# A minibinder for the ribonuclease P protein of Mycobacterium marinum

A lone histidine sat on a helix in the middle of an arginine-rich site on the target, the protein component of ribonuclease P from Mycobacterium marinum. Every structure and binding outcome below was computed, and none was measured.

Target sequence: MLSARNRMRRSTEFDATVRQGVRTVQPDVIVHVRRAKECAADSSPRVGLIIAKSVGTAVERHRVARRLRHVARPMLMNLHPCDRVVIRALPSSRHVSSAWLEQQLRSGLRRAFESAGADR

Starting binder, 92 residues: NLVEEMLDFGKDFLEEVREDDDEDFKEEFEENYEEFVELAKELLKKIKKSKNEDDKEEIEEEIEKLEKLAEKLWDIVESNYKKNGYFAFYVQ

The two are predicted to dock like this:
């Protein structure tokens, strides 16, 4: 669903995004957004998912992951090449629609960018 | 259908695993995947033929067995990612 260039894979990148990024809490997900000061000229925005076993069975976790990737994909065009986004699924996320997850992700990203702008 | 969704789960992981160059990892995953698929296919046949409460109880027990196999597949992939410095909850 997400192309390889937009997939966050390295554990160190997840850690940096979670520890240093702007954290916004939604009802069923937590969104972390970090804009690196420097990134390679050919960089693309990257999205990573954290879906712990407390969310559900392997199949339920995969379903949540699939829904989050689906709703995140169109939002990539609004991200900067140096943006790093981590989406943590809360246990309740297995019960909610893709439409509701989409609204929460949009709100989390918007709030994160507004917070970053306010810090100037 | 839950069992069909479980087969889709396994296929998504298989496609990612096949891109890996670690042959021992691929062999471990594929051996367990074959068992998973065989059980899932047999279960689909039983669901189609199910007519009574005893059949439903047996099907529920086999779904639980299939879910345990699915967790094993997930754990095999997670272990390989952790070994390679990747985060265990990947984007696909």
């Amino acid at each position: 669903m997400l192309s390889a260039r937009n997939r966050m894979r390295r554990s160190t990148e997840f850690d940096a995004t979670v520890r240093q990024g702007v954290r916004t809490v939604q009802p069923d997900v937590i969104v972390h957004v970090r804009r690196a000061k420097e990134c390679a000229a050919d960089s693309s925005p990257r999205v990573g998912l954290i879906i712990a076993k407390s969310v559900g069975t392997a199949v339920e976790r995969h379903r949540v992951a699939r829904r989050l990737r689906h709703v995140a994909r169109p939002m990539l065009m609004n991200l900067h090449p140096c943006d790093r986004v981590v989406i943590r699924a809360l246990p309740s996320s297995r019960h909610v629609s893709s439409a509701w997850l989409e609204q929460q992700l949009r709100s989390g990203l918007r709030r994160a960018f507004e917070s970053a702008g306010a810090d100037r | 259908n839950l069992v069909e969704e479980m087969l889709d789960f396994g296929k998504d992981f298989l496609e990612e695993v096949r891109e890996d160059d670690d042959e021992d990892f691929k062999e471990e995953f594929e051996e367990n995947y074959e068992e998973f698929v065989e059980l899932a296919k047999e279960l689909l046949k039983k669901i189609k033929k199910s007519k009574n409460e005893d059949d439903k109880e047996e099907i529920e027990e086999e779904i639980e067995k299939l879910e345990k196999l699915a967790e094993k597949l997930w754990d095999i992939v997670e272990s390989n990612y952790k070994k390679n410095g990747y985060f265990a909850f990947y984007v696909q």

That histidine was H62. The binder's first and third helices met the target around it, near A58, V59, R61 and R63. The binder's C-terminal loop ran past target R9, R10 and S11 and on to R69. The starting design served as the initial running best.

## 1. E71->D, Y86->E and V91->F

The binder was altered by E71->D, Y86->E and V91->F, and its predicted grip on the target loosened. In helix 3, the shorter D71 kept a hydrogen bond to the backbone of target A58 but lost its packing there and the salt bridge to R61. In the loop, E86 gave up target R10, and F91 traded target L49 for R7. No single substitution could be blamed.

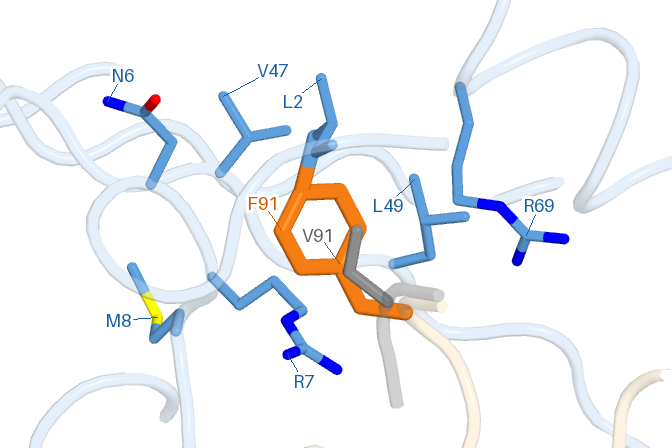
V91->F near target R7, L49 and R69, with the old side chain gray, the new one orange and target residues blue. Each close-up shows one of several predicted models, with close polar atoms joined by dashes; only those that persist from model to model count as bonds in the text.

## 2. E71->L

Predicted affinity following E71->L turned out far lower. The mutant could not be placed reliably on the target. Leucine can neither hydrogen-bond to the backbone of target A58 nor pair with R61, so the missing carboxylate was the likely cause.

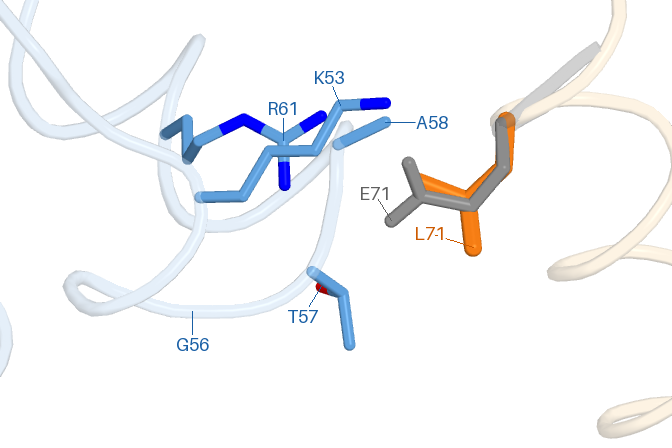
E71->L, laid onto the earlier pose, near target A58 and R61.

## 3. E5->D, F9->M and E78->F

Relative to the running best, E5->D, F9->M and E78->F seemed to disfavor the modelled complex. In helix 1, D5 still paired with target R63 and M9 still met A58 and H62, but both lost V59. F78 found no lasting partner, and the binder's tail lost contacts with target L49 and R69. Uncovering the hydrophobic V59 may have contributed.

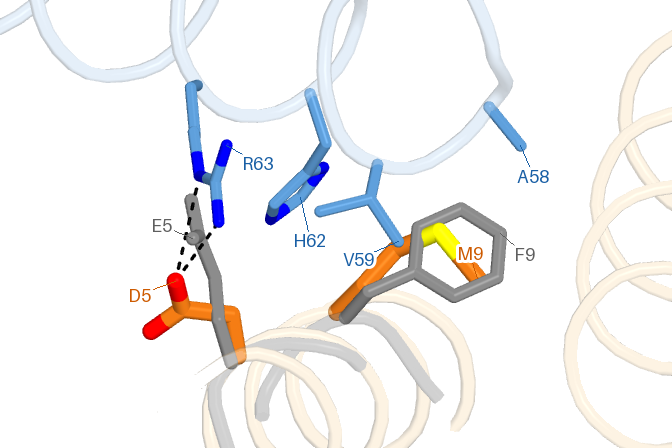
F9->M and E5->D beside target A58, V59, H62 and R63.

## 4. G85->D

The model suggested that G85->D left affinity lower than before. The loop glycine had hydrogen-bonded to target S11 through its backbone. Aspartate still bonded to S11, but the backbone pairing was gone. Neighboring binder residues slipped off target R10, L49 and I50 while F89 gained A65 and R69, suggesting that the loop had rearranged.

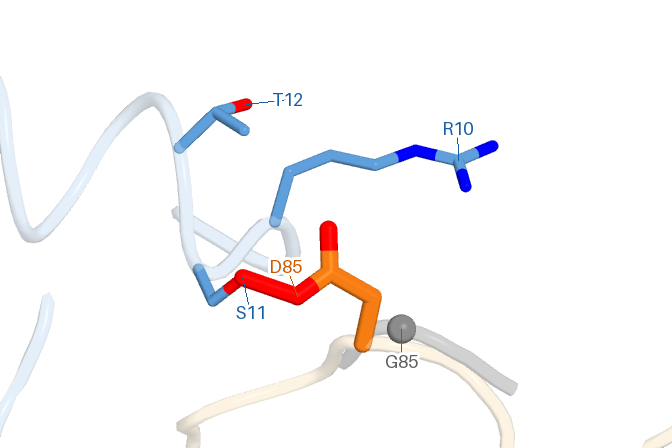
G85->D beside target R10, S11 and T12.

## 5. F87->M

The binder was altered by F87->M, and its predicted grip stayed about as it was. Methionine kept the backbone hydrogen bond with target R9 and still lay against S11 and F14. It lost target I50, and binder V91 left L49. A flexible hydrophobic side chain apparently sufficed here, but the mutant was not carried forward.

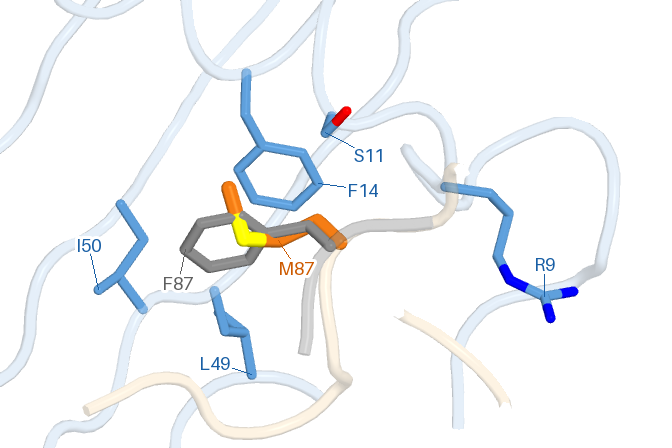
F87->M near target R9, S11, F14 and I50.

## 6. L2->K, E71->L and E78->N

Computed affinity following L2->K, E71->L and E78->N turned out far lower. No dependable pose emerged. Binder L2 and E78 had only grazed target R63 and K53, respectively. Since E71->L alone had produced a similar result, little could be learned about the other substitutions.

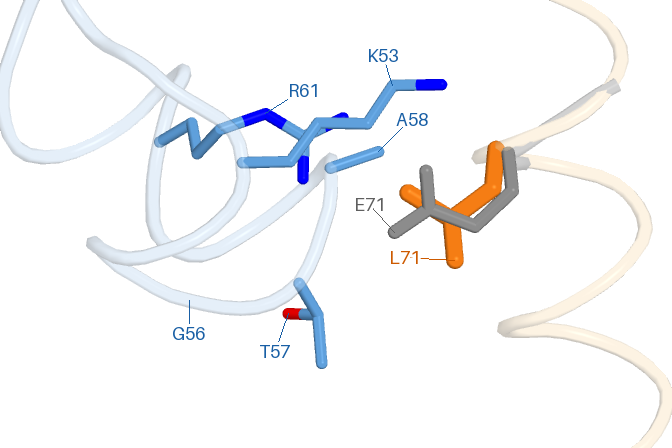
E71->L, overlaid on the earlier pose, with target K53, A58 and R61.

## 7. E67->F

Relative to the running best, E67->F was predicted to disfavor complex formation strongly. The helix 3 glutamate had only brushed target T57, and phenylalanine made no steady contact. Farther away, binder V91 lost target L49 and binder Q92 lost its hydrogen bond to R69. The local contacts did not explain so large a drop.

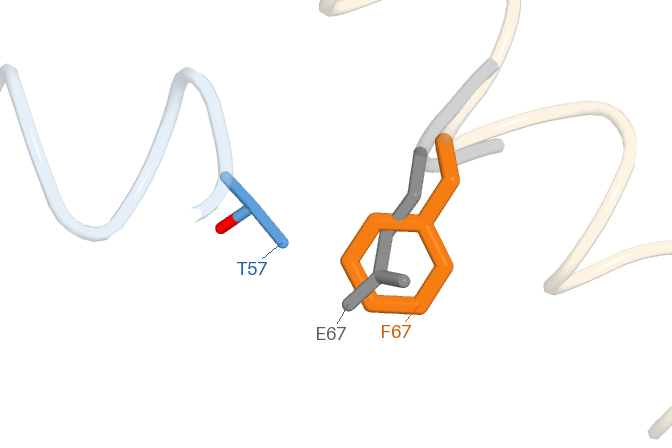
E67->F near target T57.

## 8. D75->E

The model suggested that D75->E weakened binding. The helix 3 aspartate had formed a salt bridge with target K53, which glutamate hardly touched. The charge was unchanged, so the extra methylene probably moved the carboxylate out of position.

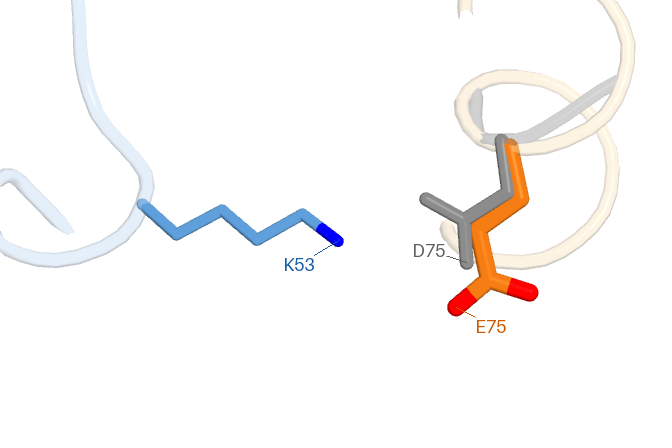
D75->E beside target K53.

## 9. D12->Q

The binder was altered by D12->Q, which loosened its predicted grip. Like the helix 1 aspartate, glutamine lay against target H62 and hydrogen-bonded to it, though binder Q92 lost its bond to R69. The local contacts gave no explanation, but removing a negative charge near target arginines may have mattered.

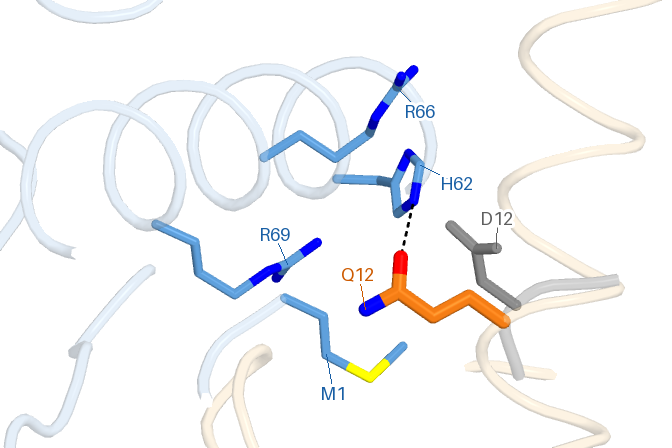
D12->Q near target H62, R66 and R69.

## 10. G85->R

Predicted affinity following G85->R turned out lower. Arginine lost the hydrogen bonds to target S11. Binder F89 moved against target L49 and R69, while V91 and Q92 lost their holds on those residues. With side chains of either charge faring worse, the loop probably needed glycine's small size or backbone freedom.

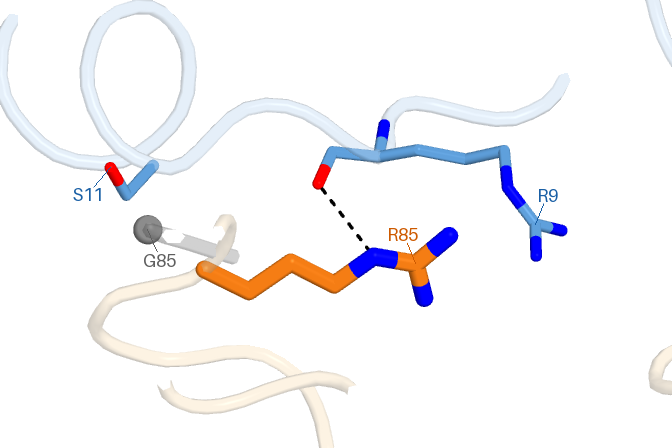
G85->R near target R9 and S11, with the old binder laid onto the new pose.

## 11. Y86->E, F87->Y and Q92->R

Relative to the running best, Y86->E, F87->Y and Q92->R seemed to leave the modelled binding about the same. E86 replaced packing against target R9 and R10 with a salt bridge to R9. Y87 kept phenylalanine's contacts except target I50. R92 lost the backbone bond to target R69, and binder V91 left L49. Gains may have offset losses, and the running best stayed.

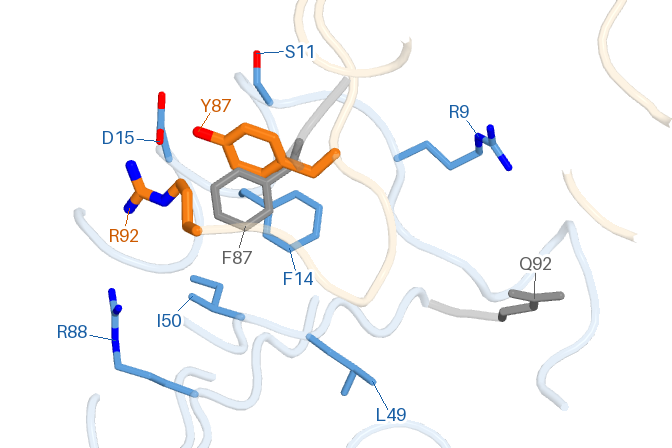
F87->Y and Q92->R near target R9, F14, L49 and I50.

## 12. Y86->A

The model suggested that Y86->A lowered affinity. Tyrosine had rested against target R9 and R10, which alanine could scarcely reach, and the binder's tail lost contacts with L49 and R69. The loop apparently benefited from a side chain long enough to engage these arginines.

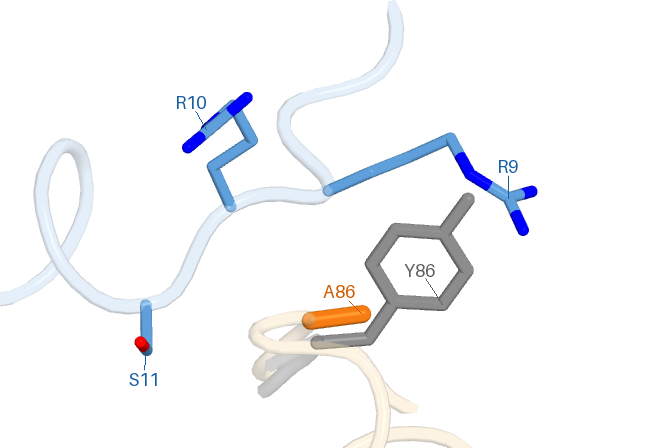
Y86->A beside target R9, R10 and S11.

## 13. E67->N

The binder was altered by E67->N, and its predicted grip tightened. Asparagine only skimmed target T57, as glutamate had, so the contacts did not explain the gain. Given the phenylalanine result, this edge position may have suited a small, neutral, polar residue. The mutant became the running best.

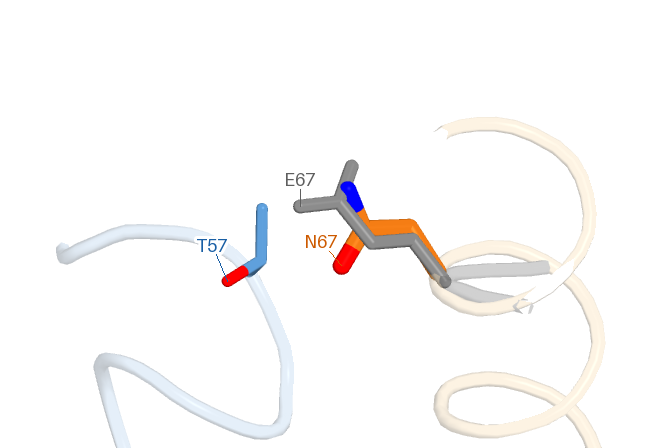
E67->N near target T57.

## 14. Y86->E

Computed affinity following Y86->E turned out essentially unchanged. Glutamate lay along target R9 and R10 and added a salt bridge to R10. Binder F89 gained target R69, and contact with target I50 passed from binder F87 to Y90. Charge pairing seemed a fair substitute for the aromatic ring, but the running best kept Y86.

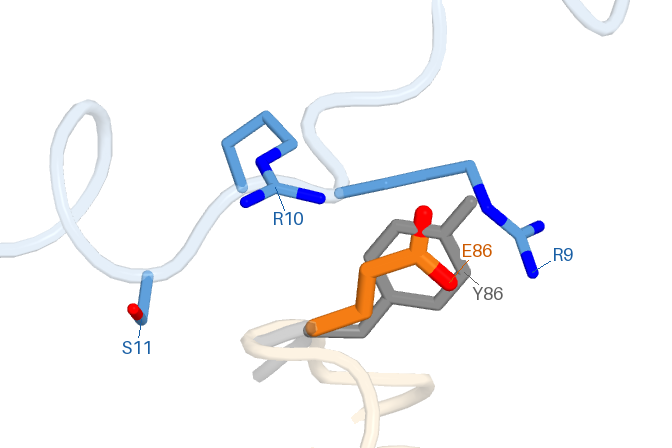
Y86->E beside target R9, R10 and S11.

## 15. E5->P, M6->E and F9->I

Relative to the running best, E5->P, M6->E and F9->I were predicted to disfavor complex formation heavily. The mutant had no trustworthy pose. All the original residues had covered target V59, with E5 also pairing with R63 and F9 meeting A58 and H62. Proline can disrupt a helix, glutamate suits a hydrophobic patch poorly, and isoleucine has less reach than phenylalanine. Any of these could have contributed.

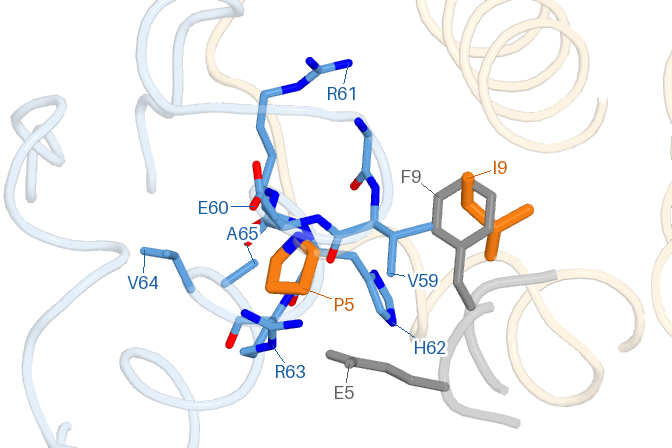
F9->I and E5->P, laid onto the earlier pose, near target A58, V59, H62 and R63.

## 16. E71->D

The model suggested that E71->D alone left affinity lower than before. Aspartate again kept the bond to the backbone of target A58 while losing the packing there and the salt bridge to R61. Together with the leucine result, this implied that both glutamate's carboxylate and its length mattered.

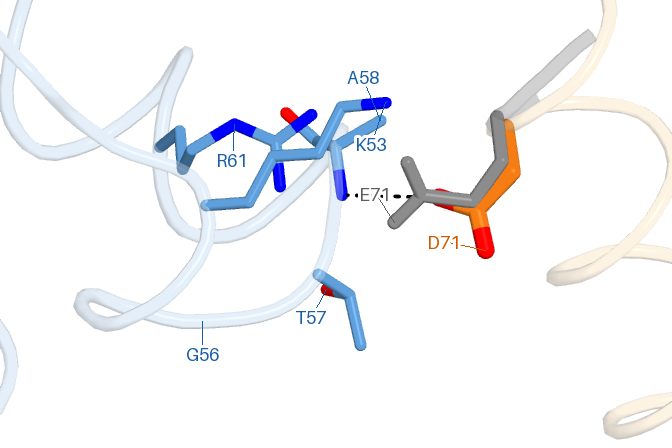
E71->D near target A58 and R61.

## 17. D8->E, E19->K and V91->F

The binder was altered by D8->E, E19->K and V91->F, and its predicted grip tightened. In helix 1, E8 remained at the fringe of target R66, and K19, like the glutamate before it, had no steady partner. V91 had only grazed target R69 in the running best, whereas F91 hydrogen-bonded to it through the backbone. Binder E16 exchanged its salt bridge with target R9 for one with R7. The gain could not be assigned to one substitution, and all were carried into the new running best.

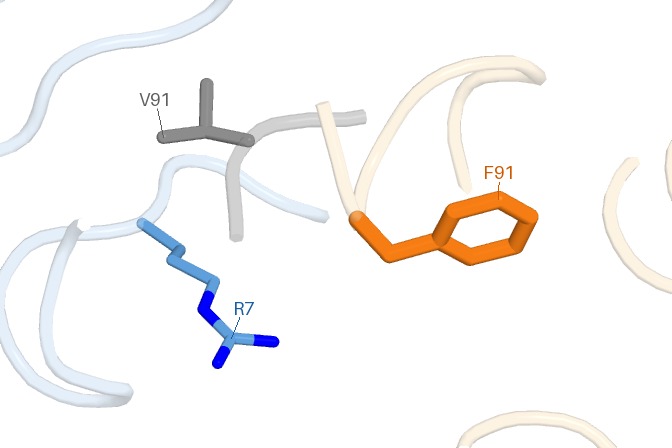
V91->F near target R7, with the old binder laid onto the new pose.

## 18. V77->I, Y86->E and F87->Y

Predicted affinity following V77->I, Y86->E and F87->Y turned out lower. Position 77 in helix 3 made no stable target contact either way. E86 formed a salt bridge with target R9 but left R10, and Y87 kept phenylalanine's contacts. Binder Y90 lost target R9, while Q92 gained target M1. These shifts did not single out a cause.

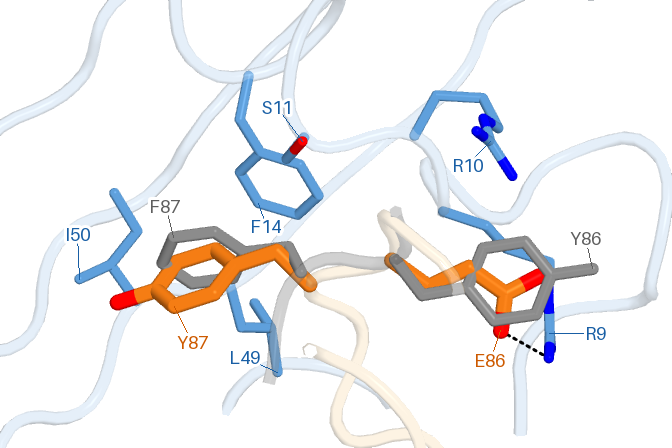
F87->Y and Y86->E near target R9, R10, F14 and I50.

## The best design and what the target wanted

Mutant 17 was the best overall, differing from the start by D8->E, E19->K, E67->N and V91->F. It was predicted to bind far better than the start, with a confidently modelled interface.

Final binder: NLVEEMLEFGKDFLEEVRKDDDEDFKEEFEENYEEFVELAKELLKKIKKSKNEDDKEEIEEEIEKLNKLAEKLWDIVESNYKKNGYFAFYFQ

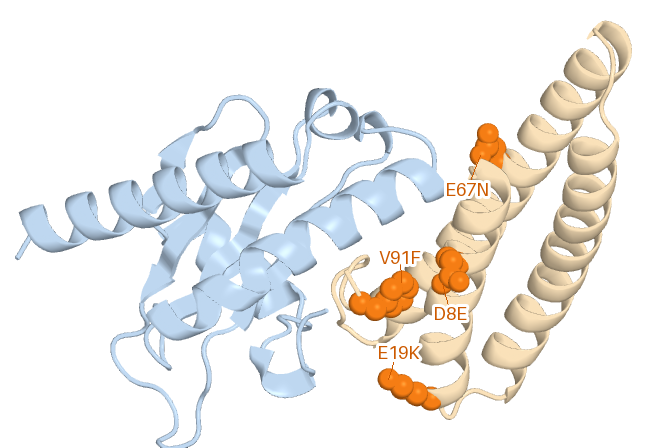
The final complex, with the target pale blue, the binder pale orange and side chains that differ from the start as orange spheres.

The predictions favored acidic binder residues of the appropriate length: glutamate at 71 for target A58 and R61, and aspartate at 75 for K53 and at 12 for H62. They also favored keeping binder E5, M6 and F9 over target V59, although these were only changed in groups. Binder W74, never varied, lay across target A58, R61 and H62. At the edge, binder position 67 did best with asparagine.

In the binder's loop, the predictions favored glycine at 85 for backbone pairing with target S11, tyrosine or glutamate at 86 against R9 and R10, and phenylalanine or methionine at 87 against F14. The backbone of binder F91 and Q92 held target R69, though the benefit of F91 was never isolated.

The changes to avoid in the binder, by these predictions, were leucine at 71, phenylalanine at 67, charged side chains at 85, alanine at 86, glutamine at 12, and swapping aspartate and glutamate at 71 or 75.